# Reshaping a minibinder against an AsrR-family regulator

Our starting design was a helical minibinder of 88 residues, lying against a transcriptional regulator of the AsrR family from Campylobacterota.

The target sequence: MKQLIQIAKVFSDENRVRIIALLMRDGPICVCEICDTLQLLQPLVSRHLRQIKAAGLIVSEKKGKWMVYSLAEESGELSCWFDAVRKIVPSLPALVVCSRYAKETEKLHLLKE

The starting binder: SNALKERIRLLIELIRQYGDDEEEQYNMLYSIEKTIEGIKDEKLKEELAKKHEEFVKILLSENKSKEDVKKILESIIEVLEEVLKALQ

Computed backbone of the complex, before any changes:
Amino acid sequence: MKQLIQIAKVFSDENRVRIIALLMRDGPICVCEICDTLQLLQPLVSRHLRQIKAAGLIVSEKKGKWMVYSLAEESGELSCWFDAVRKIVPSLPALVVCSRYAKETEKLHLLKE
Amino acid sequence: SNALKERIRLLIELIRQYGDDEEEQYNMLYSIEKTIEGIKDEKLKEELAKKHEEFVKILLSENKSKEDVKKILESIIEVLEEVLKALQ
């Protein structure tokens, strides 16, 4: 009961649904890509990500100075929710790649040698 | 409306409320960068850029100190408040 209500609350906000759908299509991605693609201010995206993560729907990983987000494993009770979100994926804007993240990833690769 | 003022106010709130949260500290780096891009006053822009570079170094160090993070974030808030004042 409690977990169902927490998940339902996450899906009650249009921008949280858009963030989840973006992660479904293009994950793993950094906070900058979420912000630039959905045209949302980073502090607001961070609040949404905390709420989505608290419900168990996403995971995060540190890569250098970047936090990268992806969907949690799709299993059991989550699959119905993700199936519903999958239907809105075609309505999302094209991913705006964060050039700073891409540049720094390539730079770290080169410095490895 | 003035998008830069709104970004700065939200960033200050985020720092005051979640400055101790490690995941948020990394996300703040991006918001600080976007704020720097919007500043027209070159002195304040350079000052915030220096604080941003220092914050990055602290976060990426193996010996990350909670006190060092707290101090740099307080310093960043001071610069952000100066920018807001200049935009009045």

The binder's second helix made most of the contacts, reaching target K53, M67 and Y69 at one end and C32, D36 and R100 at the other. Its first helix covered the target's stretch from L41 to R50. All the structures and outcomes here were predicted by computer, and none was tested at the bench.

Each mutant was compared with the reference, meaning the best design up to that point. Mutations always refer to the binder.

## 1. E23N

E23 formed a salt bridge with target K53, hydrogen-bonded to S60 and Y69, and leaned on M67. Predicted binding under E23N was severely impaired. No reliable pose emerged. Asparagine, shorter and uncharged, probably could not hold that polar network together.

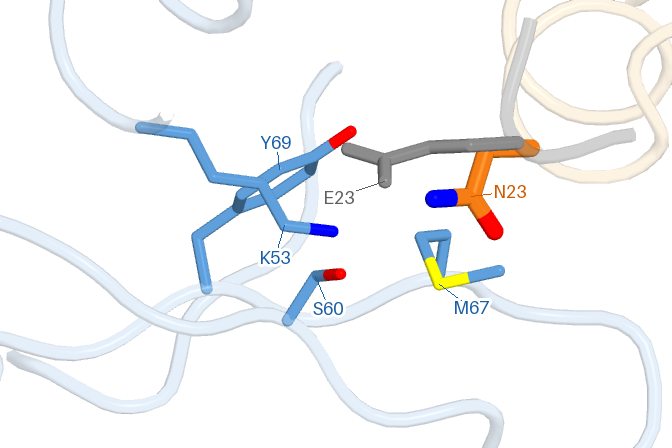
E23N near target K53, S60, M67 and Y69, with the old side chain gray, the new one orange and target residues blue. Here and below, any dashes link polar atoms that lie close in one sampled model; the text goes by what most predictions agree on, which may be fewer bonds.

## 2. R7E+L14M

R7 grazed target L41, while L14 rested on target P43. This mutant's modelled binding resembled that of the reference, which stayed. E7 settled against L41, and M14 kept the P43 contact, suggesting that one medium-sized hydrophobic side chain could stand in for another.

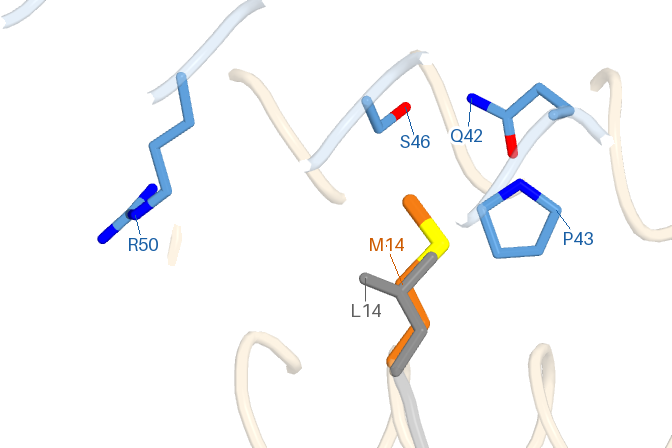
L14M beside target Q42, P43, S46 and R50.

## 3. L10E+Y26S+Y30F+L60E

L10 covered target L41, P43 and L44. Y26 and Y30 hydrogen-bonded to target K62 and D36 respectively, and L60 touched target K65. Here, the mutant was predicted to bind worse. Its placement was uncertain. Lost packing or lost tyrosine hydrogen bonds could have been responsible.

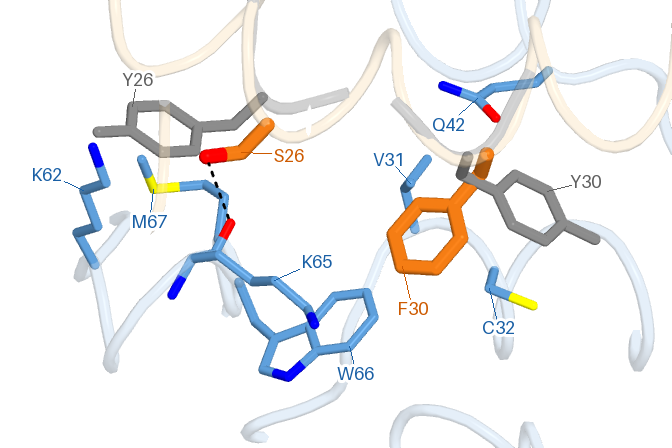
Y30F and Y26S among target residues including C32, Q42, K62 and M67.

## 4. E6R+E13W

E6 and E13 only brushed target L41 and R47, respectively. Think of this pair as a major downgrade to predicted binding. No convincing complex formed, which such faint original contacts did not explain.

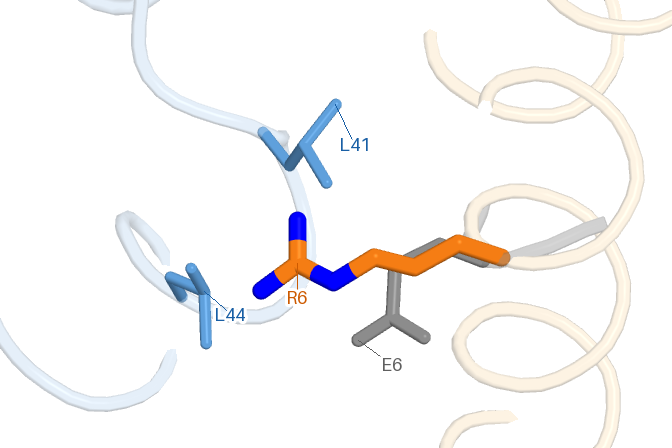
E6R near target L41 and L44.

## 5. E33L

E33 made salt bridges with target K65 and R100. With leucine there, affinity was expected to decrease. L33 found no lasting partner, so a hydrophobic side chain seemed poorly suited to this charged edge.

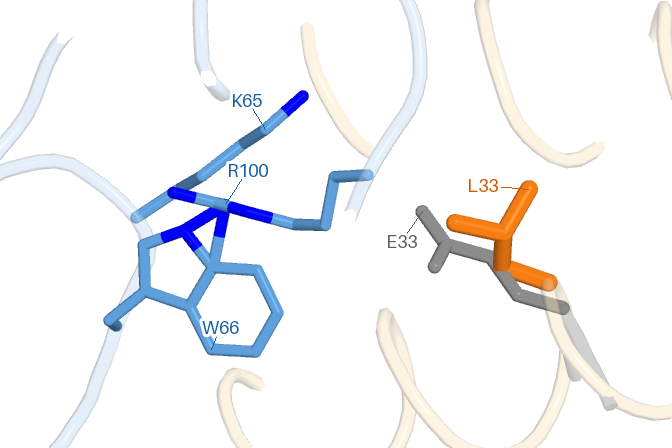
E33L with target K65, W66 and R100.

## 6. E24G+Y26S+N27Q+Y30L

Along the second helix, E24 paired with target R50, while Y26, N27 and Y30 hydrogen-bonded to target K62, Y69 and D36, respectively. The computed verdict was sharply reduced binding. There was no dependable pose, perhaps because so much of the central contact surface changed at once.

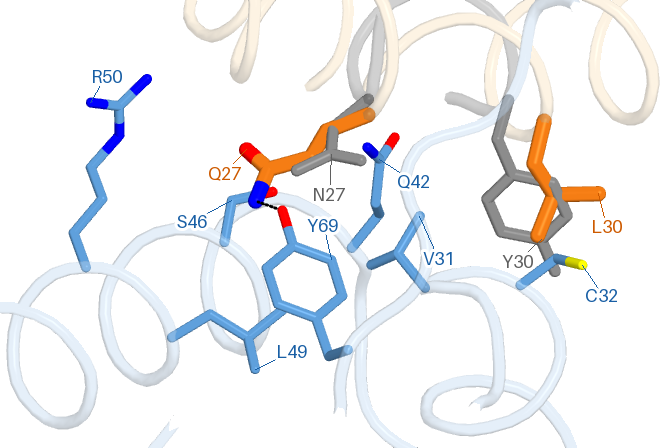
N27Q and Y30L amid target residues including V31, C32, Q42 and Y69.

## 7. L29N

L29 scarcely reached target K65. Under L29N, predicted binding improved, and this mutant became the reference. N29 hydrogen-bonded to the backbone of target K65 and nestled against K65 and W66. Its amide probably helped by supplying a polar bond that leucine cannot make. Nearby, target K62 traded its hydrogen bond with binder Y26 for a salt bridge with binder E22.

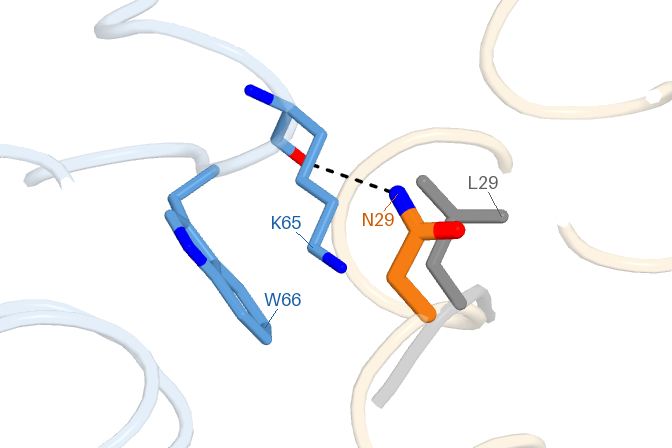
L29N beside target K65 and W66.

## 8. A3E+E24D+N29L+K40Y

A3 and K40 had no stable contacts. E24 engaged target Q42, S46 and R50, and N29 held the target's K65 backbone. Modelled binding trailed far behind that of the reference.

D24 kept the R50 salt bridge but lost the hydrogen bonds to Q42 and S46, and L29 gave up the backbone bond. E3 merely skimmed target L41, and Y40 stayed unengaged. The missing hydrogen bonds were a plausible cause.

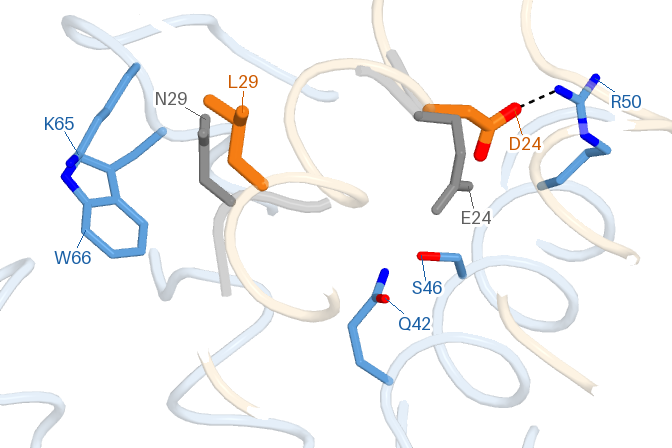
E24D and N29L with target Q42, S46, R50, K65 and W66.

## 9. E22F+E23S

E22 and E23 formed salt bridges with target K62 and K53, respectively. The upshot was that this mutant bound far worse in the prediction. It could not be placed with confidence. Removing two acids that faced lysines probably hurt, echoing E23N, though their shares could not be separated.

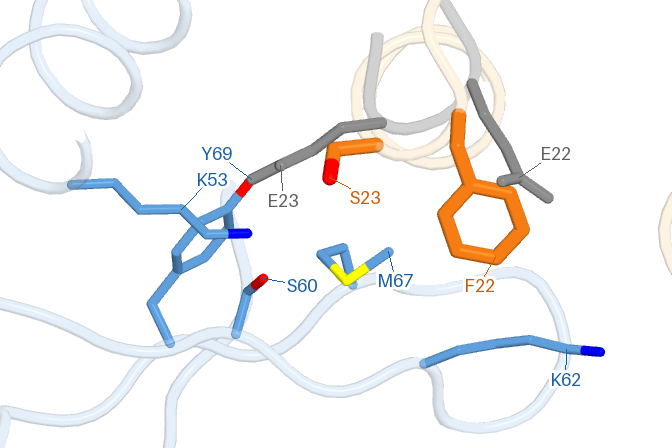
E23S and E22F near target K53, S60, K62, M67 and Y69.

## 10. Y18F+S31G+H52R+L60E

Y18 lay against target R50, S31 hydrogen-bonded to target Q42, and H52 and L60 grazed target K65. Consider this set an upgrade to predicted binding. All four mutations entered the reference.

F18 still lay against R50, G31 lost the hydrogen bond, E60 remained peripheral, and R52 approached the like-charged target R100. None of that explained the gain. However, binder L11 now met target P43, and binder L14 reached target S46 and R47, so the first helix may have seated more snugly.

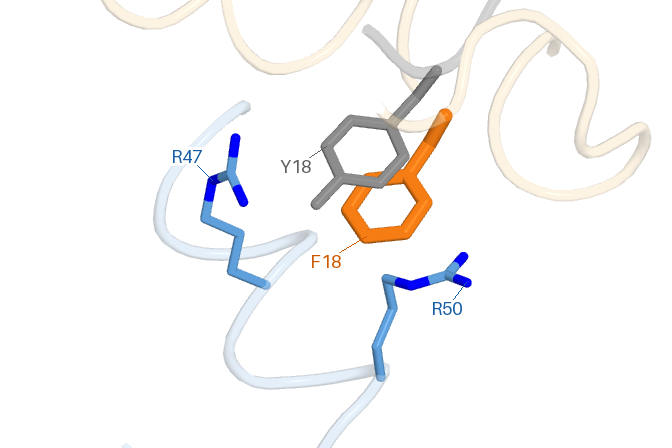
Y18F beside target R47 and R50.

## 11. R7Q+L14F

R7 lightly touched target L41 and P43, while L14 sat on target P43, S46 and R47. With these mutations, affinity was expected to increase, and both were carried forward. Q7 packed against L41, and F14 kept leucine's partners. The larger ring may have covered that helical surface more fully, although glutamine could also have contributed.

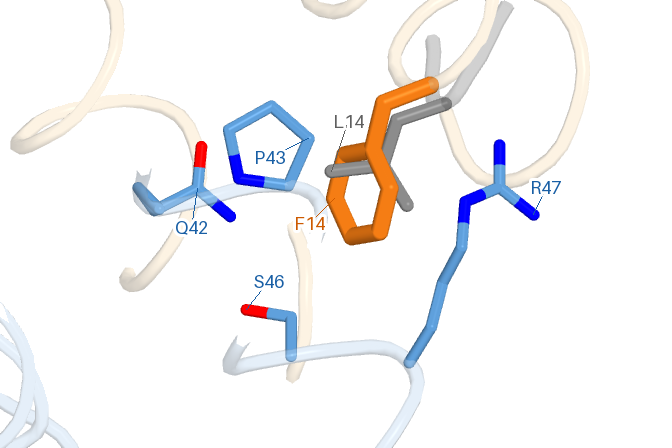
L14F with target Q42, P43, S46 and R47.

## 12. E13A+E24M+N27Y+E33H

E13 skimmed target R47, and E24 and E33 paired with target R50 and R100. N27 fitted against target V31 and M67 while bonding to Y69. The verdict was greatly reduced predicted binding. No trustworthy pose remained. Lost charge pairing and crowding by tyrosine at position 27 were both reasonable suspects.

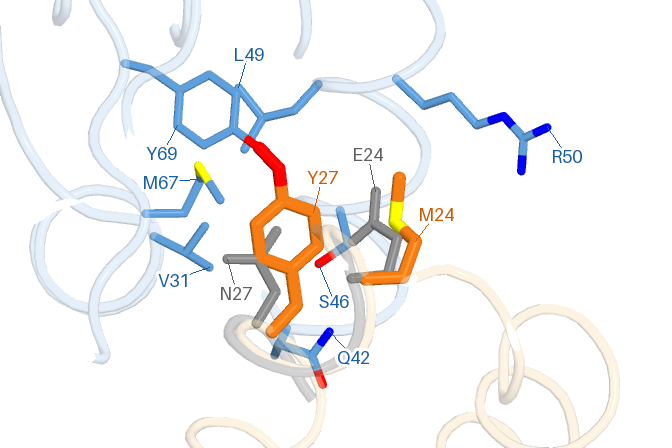
N27Y and E24M among target residues including V31, R50, M67 and Y69.

## 13. F14A+F18Y

F14 covered target P43, S46 and R47, and F18 rested on target R50. Computed binding under this pair was impaired. Y18 retained its R50 contact, but A14 lost hold of the target, and binder Q17 lost its hydrogen bond to target R47. The missing ring at position 14 looked like the likelier cause.

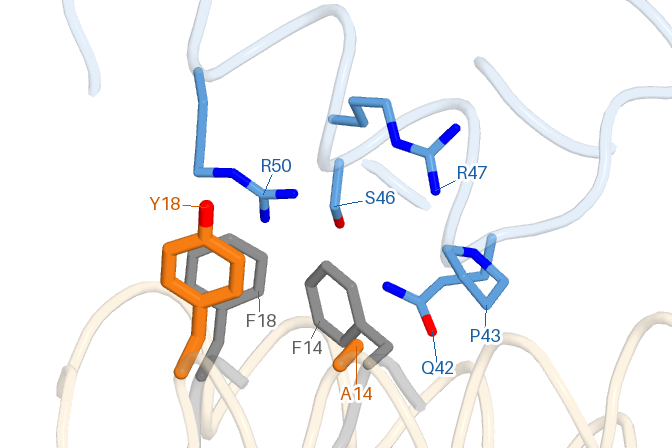
F14A and F18Y with target Q42, P43, S46, R47 and R50.

## 14. L11A+E33Q

L11 leaned on target P43, and E33 made a salt bridge with target R100. Predicted binding roughly matched that of the reference, which was retained. A11 and Q33 hardly reached those partners, so neither contact appeared essential here. Set beside E33L, this suggested that polarity mattered more than charge at position 33, though the surrounding designs differed.

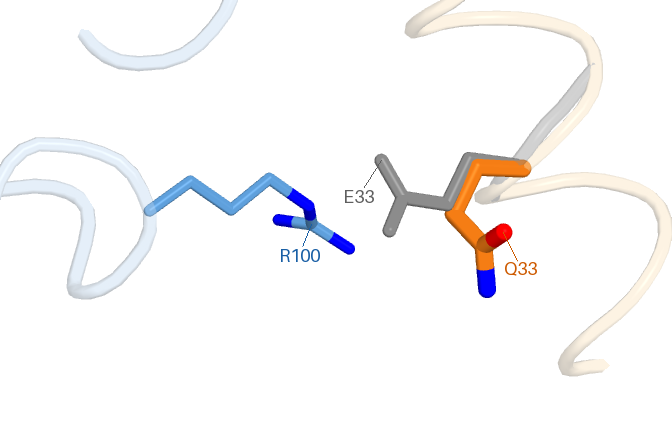
E33Q near target R100.

## 15. F14T

F14, remember, spanned target P43, S46 and R47. Here's how it went: the threonine mutant was predicted to bind worse. T14 only brushed P43 and R47, and binder Q17 again lost its bond to R47. This lone mutation supported the idea that position 14 needed a large hydrophobic surface.

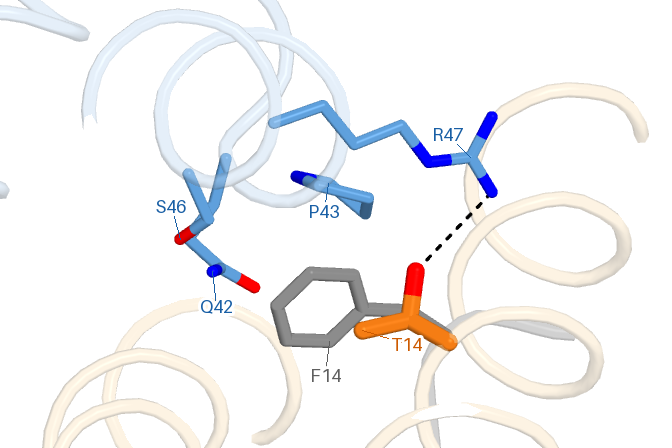
F14T beside target Q42, P43, S46 and R47.

## 16. E23D+Y26F+M28F+E54D

E23 bonded to target K53, S60 and Y69, and Y26 lay across target K62, K65 and M67. M28 grazed target Q42, while E54 had no regular partner. The set amounted to a steep downgrade in modelled binding.

D23 kept only its contact with target M67, F26 exchanged M67 for target W66, and neither F28 nor D54 held a contact. Aspartate probably had the charge for glutamate's network but lacked the reach, though it was not tried alone.

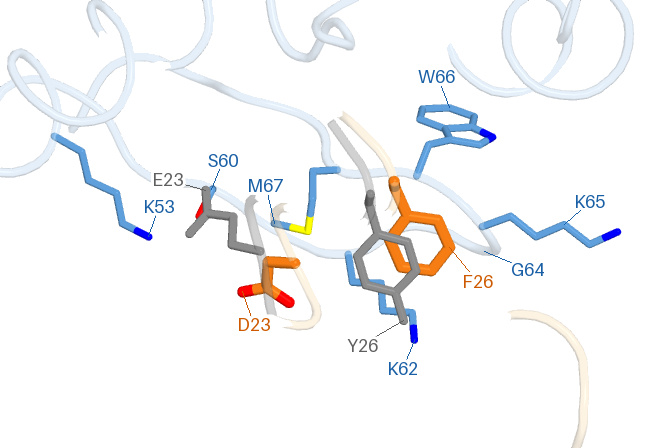
Y26F and E23D among target residues including K53, S60, K62, W66 and M67.

## What this target wants from a binder

The best design was mutant 11, carrying R7Q+L14F+Y18F+L29N+S31G+H52R+L60E. Its predicted binding was far better than the starting design's, and its interface was modelled with confidence.

The final sequence: SNALKEQIRLLIEFIRQFGDDEEEQYNMNYGIEKTIEGIKDEKLKEELAKKREEFVKILESENKSKEDVKKILESIIEVLEEVLKALQ

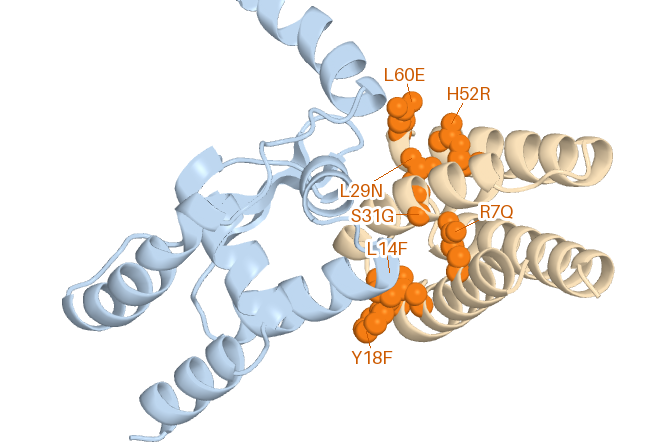
The final complex, with the target pale blue, the binder pale orange and side chains that differ from the start as orange spheres.

On the binder's first helix, the predictions favored hydrophobic cover: L10 over target P43 and L44, a large side chain such as F14 over target P43, S46 and R47, and an aromatic ring at 18 against target R50.

On the second helix, they favored well-placed polar groups: glutamate at 23 for target K53, S60 and Y69, glutamate at 24 for target R50, and asparagine at 29, which bonded to the target's K65 backbone when introduced. Binder Y26, N27 and Y30 also carried the interface, although they were only ever changed in groups.

The predictions argued against shortening or neutralizing those two glutamates, shrinking position 14, or putting leucine at 33. Even the rim called for care, since E6R+E13W fared badly at positions that hardly met the target.